# A nanobody against adenosylcobinamide kinase

The target was adenosylcobinamide kinase from Clostridia.

Target sequence: MKLYIGGAYQGQEELARQENPDGEIFERFHETIRGKVQKEGQEALAFAEMFCREHPEAVIVSDEVGSGVVPMAAEDRAFRETVGRVLCVIARNAEQVTRCVCGIGVRIK

Starting nanobody (both chains numbered sequentially): QVQLAESGGGLVQAGGSLRLSCAASGRTSSIYLMGWFRQAPGKERDFVAGISVKSGSPYYADSVKGRFTITRDNYKNTLYLQMDSLKPEDTAVYYCKGYLRRSGGYYDDSVWGQGTLVTVSS

A model of the two together, with the target as the first chain:
């Protein structure tokens, strides 16, 4: 399992495709998590654990979400926190984690 | 399309057992995860248990761990929830959820059953 992360518009999706042309790529994973934020993200965390077991070879691409402006709405803050916790679950299961900054990938695991 | 139909709900005494079923029909090969949720009156839906279709690996909410068992029959495309040592706080409408694989990109597509009522009396 590989994880590509970065702020919005940092090029993590393009980099993941370039480095994994035959990979099973799951893009915009933070949006997949958005629908599961309720109840302190309990579904989102369970989903992440099950997803990692179902797709041990997956290439996951996600915005970090938490590196931008702090949202005013409580629901948006809950989404930020939940994505952060989910990405920790994924990173724990990943053999490689790359952070993309301005189109440049930096291996952090 | 995928359709889900729950059954097996009813009235049971505290400490009793029930087995819920969720029959999947249609394009069932697109389902990669399945789960059980429950909703008490006036509350949001809570996650109960989930299972990976490919691996069969189960996951449980802390509140049901050790009492509930999730299983799936791949031939029948049917999800089960064995509920033992039931408590009044387990009273809810129980929903089956299927997580659907789509080609490329965004994976937040899912399907829900209609729900089945479980009432646990003291």
């Amino acid at each position: 399992m590989k994880l590509y992360i970065g702020g919005a518009y940092q090029g993590q999706e393009e980099l993941a495709r370039q480095e994994n042309p035959d990979g099973e790529i799951f893009e915009r994973f933070h949006e997949t998590i958005r629908g599961k934020v309720q109840k302190e993200g309990q579904e989102a965390l369970a989903f992440a654990e099950m997803f990692c077991r179902e797709h041990p070879e997956a290439v996951i691409v996600s915005d970090e979400v938490g590196s931008g402006v702090v949202p005013m709405a409580a629901e948006d803050r809950a989404f930020r926190e939940t994505v952060g916790r989910v990405l920790c679950v994924i990173a724990r299961n990943a053999e490689q984690v790359t952070r993309c900054v301005c189109g440049i990938g930096v291996r952090i695991k | 399309q995928v359709q889900l139909a729950e059954s097996g709900g009813g009235l049971v005494q505290a400490g009793g057992s029930l087995r819920l079923s969720c029959a999947a029909s249609g394009r069932t090969s697109s389902i990669y995860l399945m789960g059980w949720f429950r909703q008490a009156p006036g509350k949001e839906r809570d996650f109960v248990a989930g299972i990976s279709v490919k691996s069969g690996s189960p996951y449980y909410a802390d509140s049901v761990k050790g009492r509930f068992t999730i299983t799936r029959d791949n031939y029948k495309n049917t999800l089960y929830l064995q509920m033992d040592s039931l408590k009044p706080e387990d009273t809810a409408v129980y929903y089956c959820k299927g997580y659907l694989r789509r080609s490329g990109g965004y994976y937040d597509d899912s399907v829900w059953g209609q729900g089945t009522l479980v009432t646990v009396s003291s």

All structures and binding outcomes here are computational predictions, and none was measured experimentally.

## The middle of CDR3

The first variant, Gly105Asn in the binder's CDR3, ranked about level with the starting design. Glycine only grazed target Ile25, Phe26 and Glu27, and asparagine did the same, its amide finding no steady partner. The starting design remained the reference, the best design so far.

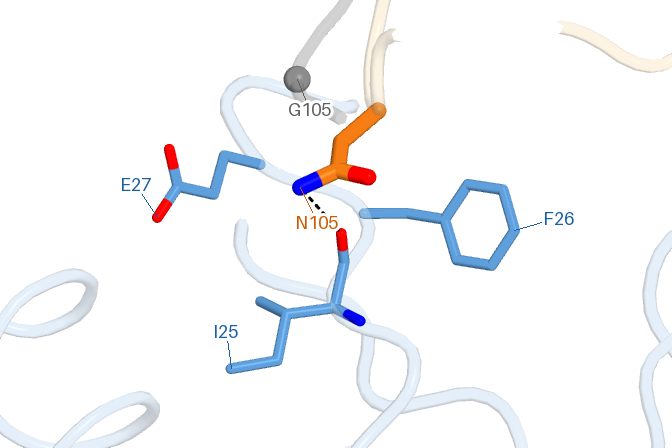
Gly105Asn beside target Ile25, Phe26 and Glu27, with the old side chain in gray, the new in orange and target residues in blue. Only one of the repeated predictions is pictured each time, with dashes for its possible hydrogen bonds; some don't hold up in repeat predictions, and the text doesn't count them.

Next door, Gly104Ser left predicted binding essentially unchanged. Neither residue touched the target consistently, so the added hydroxyl had little to offer. Binder Asp46 and Ser52 lost their packing against target Lys39 and Glu54, respectively, at no evident cost. The reference stood.

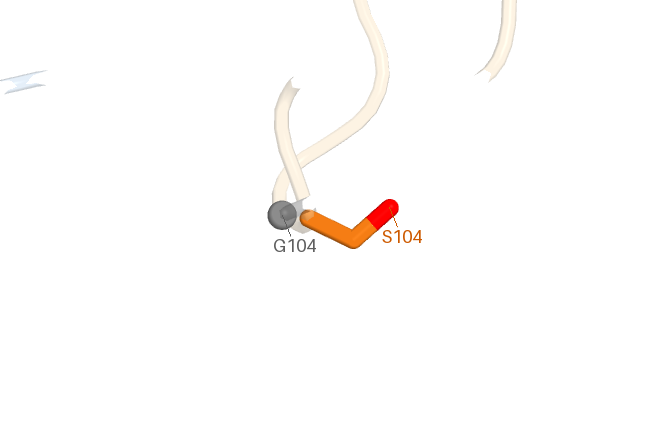
Gly104Ser, with no target residue near enough to be drawn.

## CDR2 near target Arg53 and Glu54

Pro58Tyr in CDR2 was strongly disfavored by the calculation and was dropped. The proline had no lasting target contact, and the variant could not be placed reliably, so contacts did not explain the result. Proline restricts the backbone and may have held this part of CDR2 in shape.

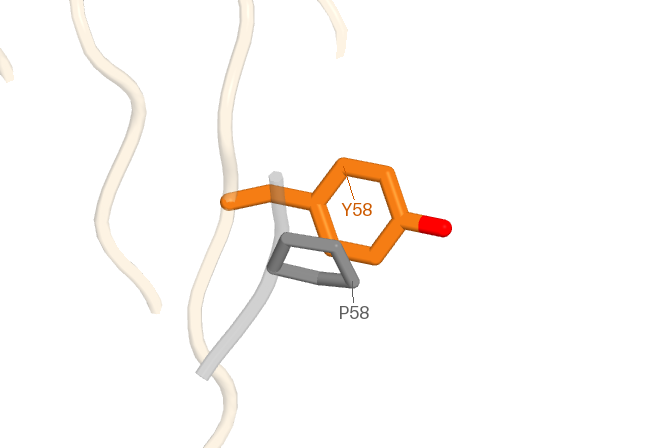
Pro58Tyr laid onto the reference pose, with no target residue close enough to show.

With Ser55Asn, the ranking hardly moved. Serine had brushed target Glu54, whereas asparagine hydrogen-bonded to the backbone of target Arg53. However, Glu54 lost its packing with binder Ser52 and its hydrogen bond to the backbone of binder Val53. Gain and loss may have cancelled, and serine stayed.

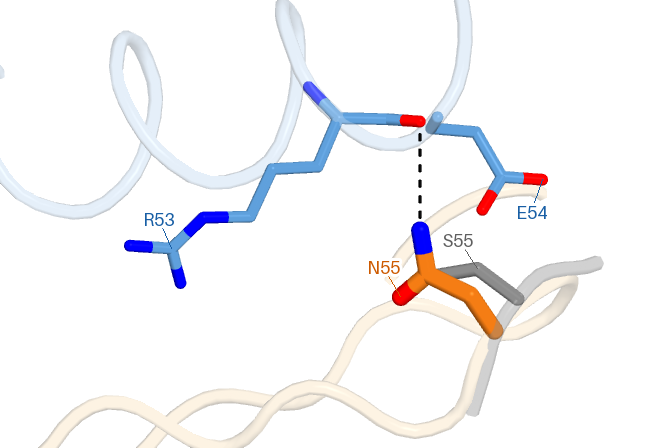
Ser55Asn with target Arg53 and Glu54.

Lys54His, also in CDR2, was predicted to improve binding and became the reference. Both residues hydrogen-bonded to target Glu54 through their backbone, and the backbone of binder Ser55 now joined in. Despite its charge, lysine had formed no salt bridge. Replacing it may have let the loop present its backbone better to the glutamate.

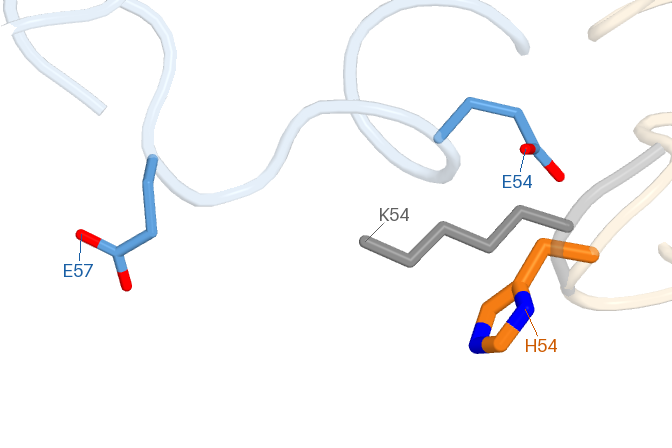
Lys54His with target Glu54 and Glu57.

## The helical face from target Glu43 to Glu54

Tyr99Phe in CDR3 came out far behind in the prediction and was discarded. Tyrosine had rested against target Lys36 and Phe47 and hydrogen-bonded to target Glu43, while the variant had no dependable binding pose. Because phenylalanine keeps the ring and lacks only the hydroxyl, that hydrogen bond was probably important.

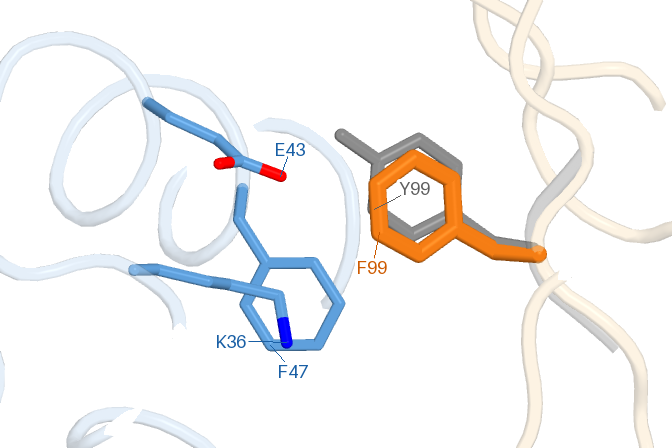
Tyr99Phe superimposed on the reference pose, with target Lys36, Glu43 and Phe47.

In CDR2, Ser52Lys ranked much lower than the reference. The small serine had fitted against target Met50 and Glu54, but with lysine the calculation found no convincing complex. A positive charge might seem attractive beside a glutamate, yet the long side chain probably lacked room. Serine was retained.

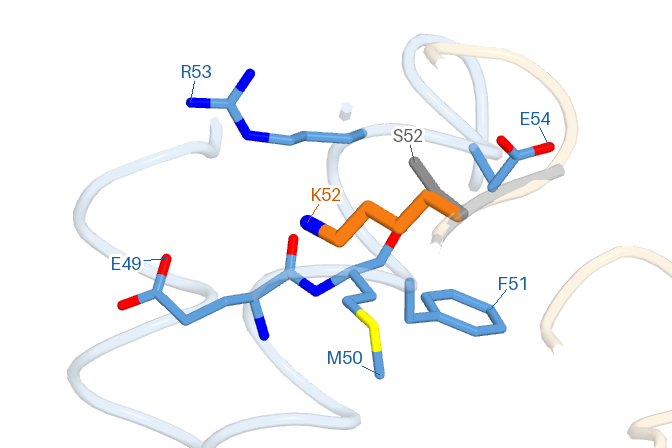
Ser52Lys on the reference pose, with target Glu49, Met50, Phe51, Arg53 and Glu54.

Leu33Val in CDR1 was predicted to weaken binding severely and was set aside. Leucine had lain against the hydrophobic target residues Phe47 and Met50, and the variant's placement was uncertain. Valine is also hydrophobic, but it branches right beside the backbone, a shape that may have fitted poorly here.

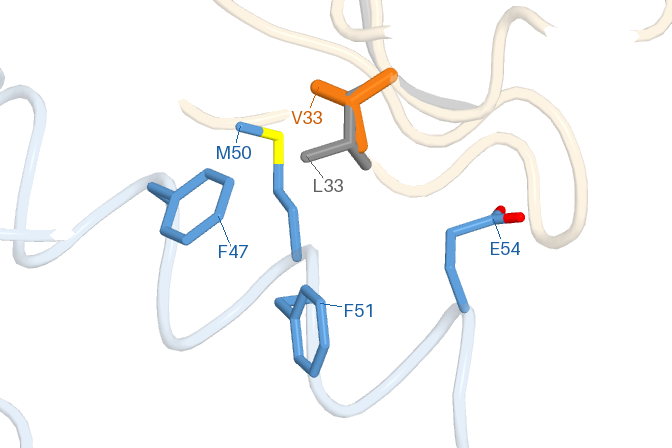
Leu33Val laid onto the reference pose, with target Phe47, Met50, Phe51 and Glu54.

At the same position, Leu33Ala came out far ahead in the prediction and became the reference, carrying His54 with it. Alanine kept the contact with target Met50 but gave up target Phe47. The larger changes were in CDR3. Binder Tyr99 gained contact with Met50 and left target Lys36, while binder Tyr106 left target Glu27. Binder Arg101 formed a salt bridge with target Glu54 and a hydrogen bond to its backbone. A lone methyl group plausibly made room for this rearrangement, which neither leucine nor branched valine would have allowed.

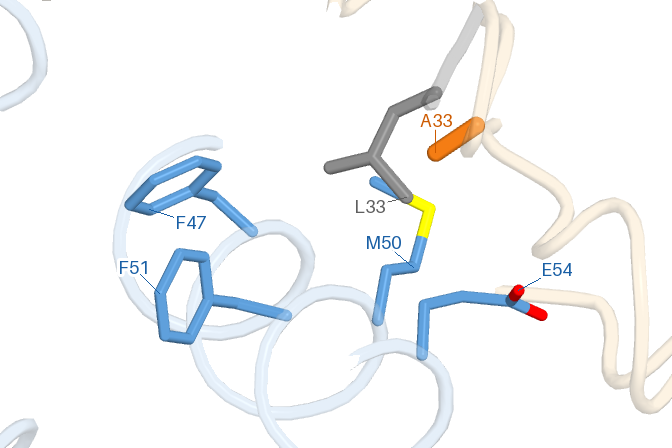
Leu33Ala with target Phe47, Met50, Phe51 and Glu54.

The calculation heavily disfavored Lys97Asn, at the base of CDR3, so lysine stayed. It had formed a salt bridge with target Glu43, despite lying near the like charge of target Lys36. The variant yielded no trustworthy pose. Short, neutral asparagine could not make that bridge, which apparently mattered more than relieving any repulsion.

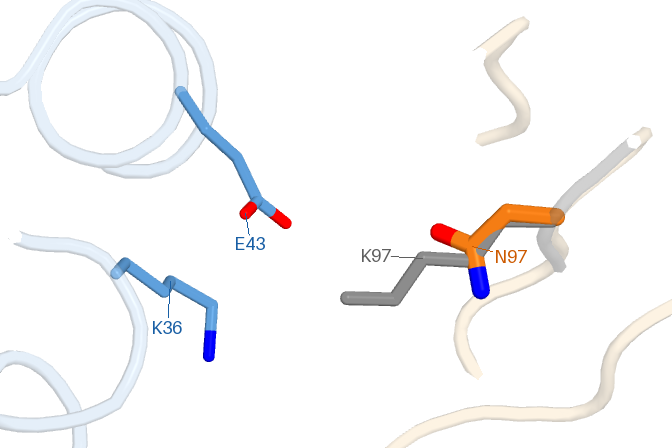
Lys97Asn placed on the reference pose, with target Lys36 and Glu43.

## Loop contacts with target Glu54 and Phe26

Back in CDR2, His54Asn made no appreciable difference to predicted binding. Asparagine preserved histidine's packing and backbone hydrogen bond with target Glu54 and added a side-chain hydrogen bond to it. Meanwhile, binder Asp46 lost its packing and salt bridge with target Lys39. Either compact polar residue seemed to suit the position, and histidine was kept.

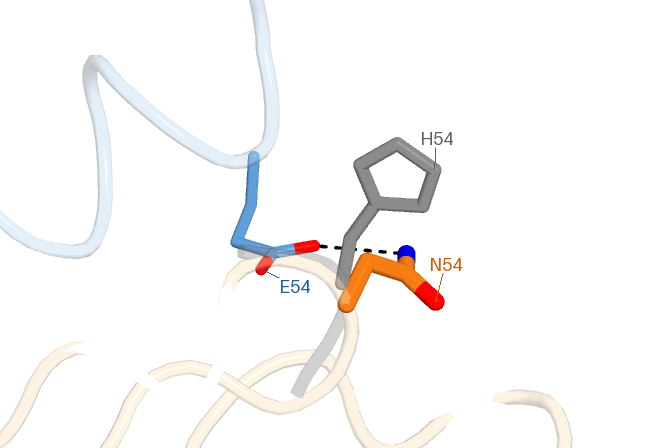
His54Asn with target Glu54.

Arg102His in CDR3 ranked alongside the reference and was not adopted. Both side chains leaned on target Phe26, and binder Tyr106 picked up a contact with target Glu31. Arginine and histidine each offer a flat group to an aromatic ring, so packing probably counted for more here than charge.

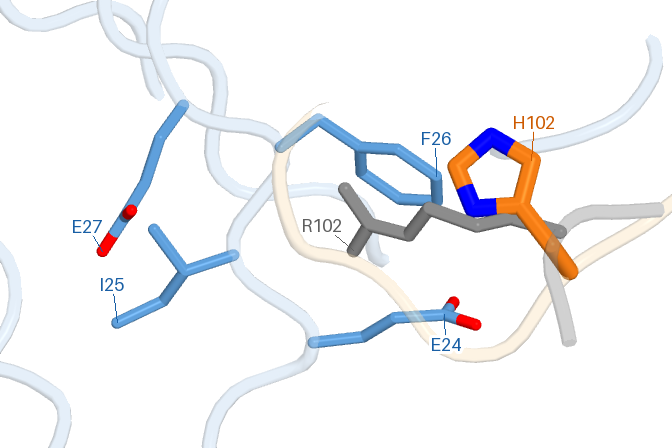
Arg102His with target Glu24, Ile25, Phe26 and Glu27.

Further along CDR3, Tyr106Gly was neither favored nor disfavored by the calculation. Removing the ring ended its contact with target Arg28, but the backbone hydrogen bond to target Thr32 survived, and glycine added a backbone-to-backbone bond with target Glu27. The main chain seemed able to do the work here. The reference kept its tyrosine.

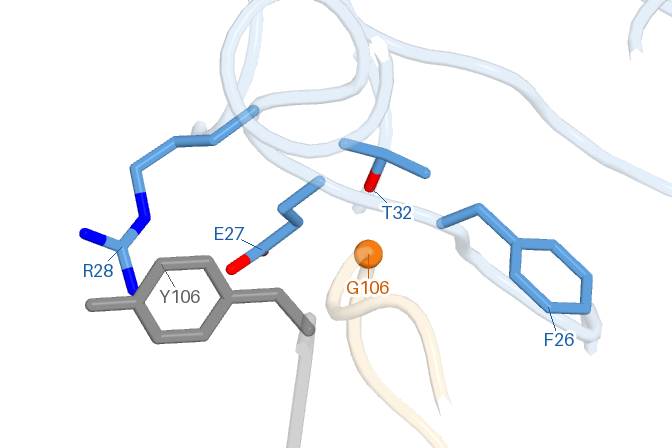
Tyr106Gly with target Phe26, Glu27, Arg28 and Thr32.

## Around target Lys36 and Glu49

Asp108Asn in CDR3 came out roughly even in the prediction, leaving the reference unchanged. Aspartate's salt bridge with target Lys36 disappeared, and asparagine made no stable target contact. Binder Tyr106 also let go of target Arg28 and Thr32. Neighboring binder Asp109 took over the bridge to Lys36, however, which may have cushioned these losses.

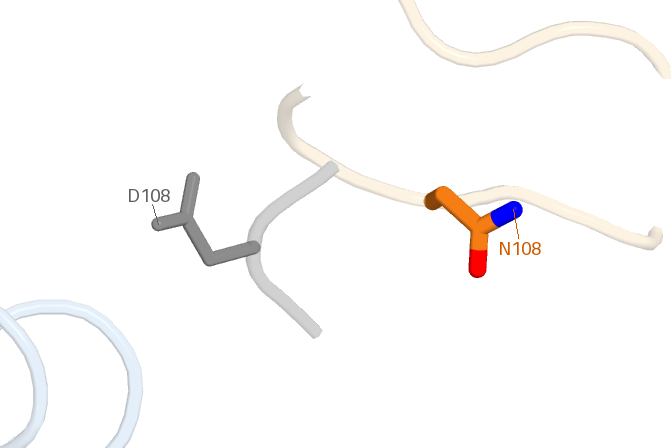
Asp108Asn, with the old binder laid onto the new pose and no target residue near enough to draw.

Asp108Tyr was predicted to impair binding greatly and was not kept. In place of the Lys36 salt bridge, the ring nestled against target Phe26, Thr32, Phe47 and Phe51. Binder Arg101 lost its salt bridge and hydrogen bond with target Glu54 and paired with target Glu24, while binder Ser52 left target Met50. Since neutral asparagine had been tolerated, bulk was a likelier cause than lost charge. The new hydrophobic packing seemed to displace more valuable contacts.

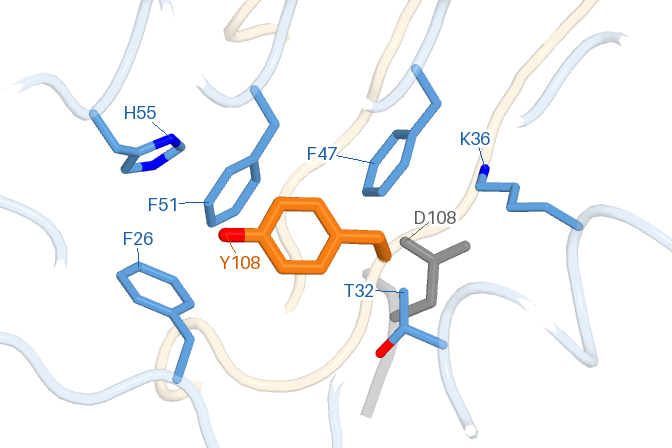
Asp108Tyr with target Phe26, Thr32, Lys36, Phe47, Phe51 and His55.

In CDR2, Tyr59Leu ranked far lower and was dropped. Tyrosine had covered target Ala46, Glu49 and Met50 and hydrogen-bonded to target Arg53. Leucine touched Ala46, Glu49 and Arg53, but missed Met50 and could not supply that bond. Binder Ser57 gained a backbone hydrogen bond to Arg53, while binder Asp46, Ser52 and Asp62 lost contacts with target Lys39, Met50 and Gln42, respectively. Tyrosine's broad ring and polar tip probably suited this partly charged surface better.

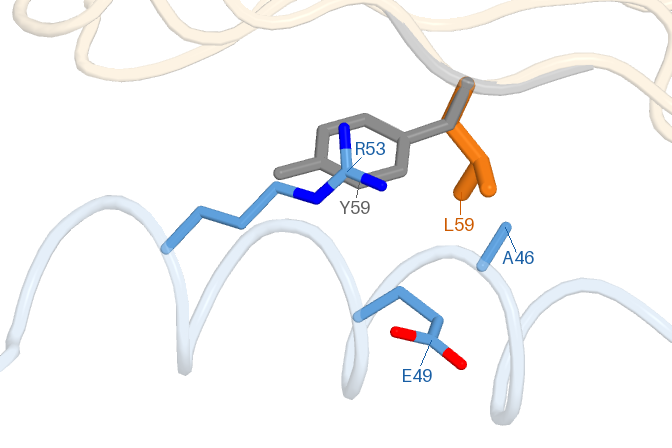
Tyr59Leu with target Ala46, Glu49 and Arg53, the old binder laid onto the new pose.

## The resulting complex

The best design combined Lys54His and Leu33Ala. It ranked far higher than the starting nanobody and had a confidently predicted interface.

Final sequence: QVQLAESGGGLVQAGGSLRLSCAASGRTSSIYAMGWFRQAPGKERDFVAGISVHSGSPYYADSVKGRFTITRDNYKNTLYLQMDSLKPEDTAVYYCKGYLRRSGGYYDDSVWGQGTLVTVSS

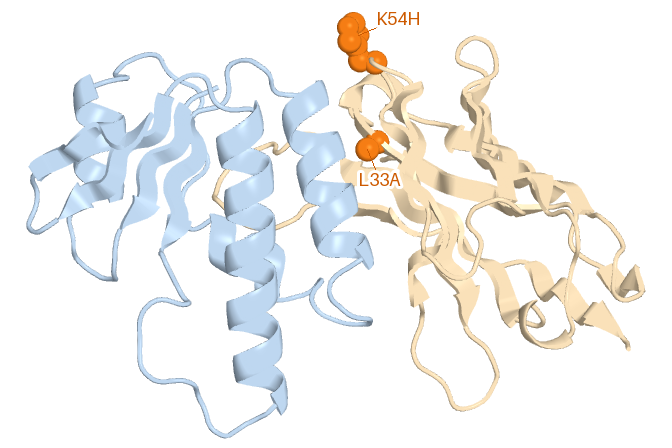
The whole final complex, with the target pale blue, the binder pale orange and side chains that differ from the start as orange spheres.

## What this target wants from a binder

The predictions favored a binder that covers the target's helical face around Phe47 and Met50 and supplies polar partners for the flanking glutamates. At target Glu43, they favored the positive charge of binder Lys97 and the hydroxyl of binder Tyr99. Target Glu54 was held by the backbone of binder residues 53 to 55 and by binder Arg101, although that arginine was never itself replaced.

Around target Met50, the calculation preferred small side chains at binder positions 33 (alanine) and 52 (serine), with an aromatic, hydrogen-bonding tyrosine at 59. Binder position 54 did best with compact polar histidine or asparagine, and 108 accepted aspartate or asparagine. Positions 55, 102, 104, 105 and 106 tolerated the replacements tried without a predicted gain.

The predictions argued against valine at binder position 33, bulky side chains at 52 or 108, tyrosine in place of Pro58, and replacements that strip the polar ends from Tyr59, Lys97 or Tyr99. Added hydrophobic contact was not favored when it came at the expense of the bonds to target Glu54.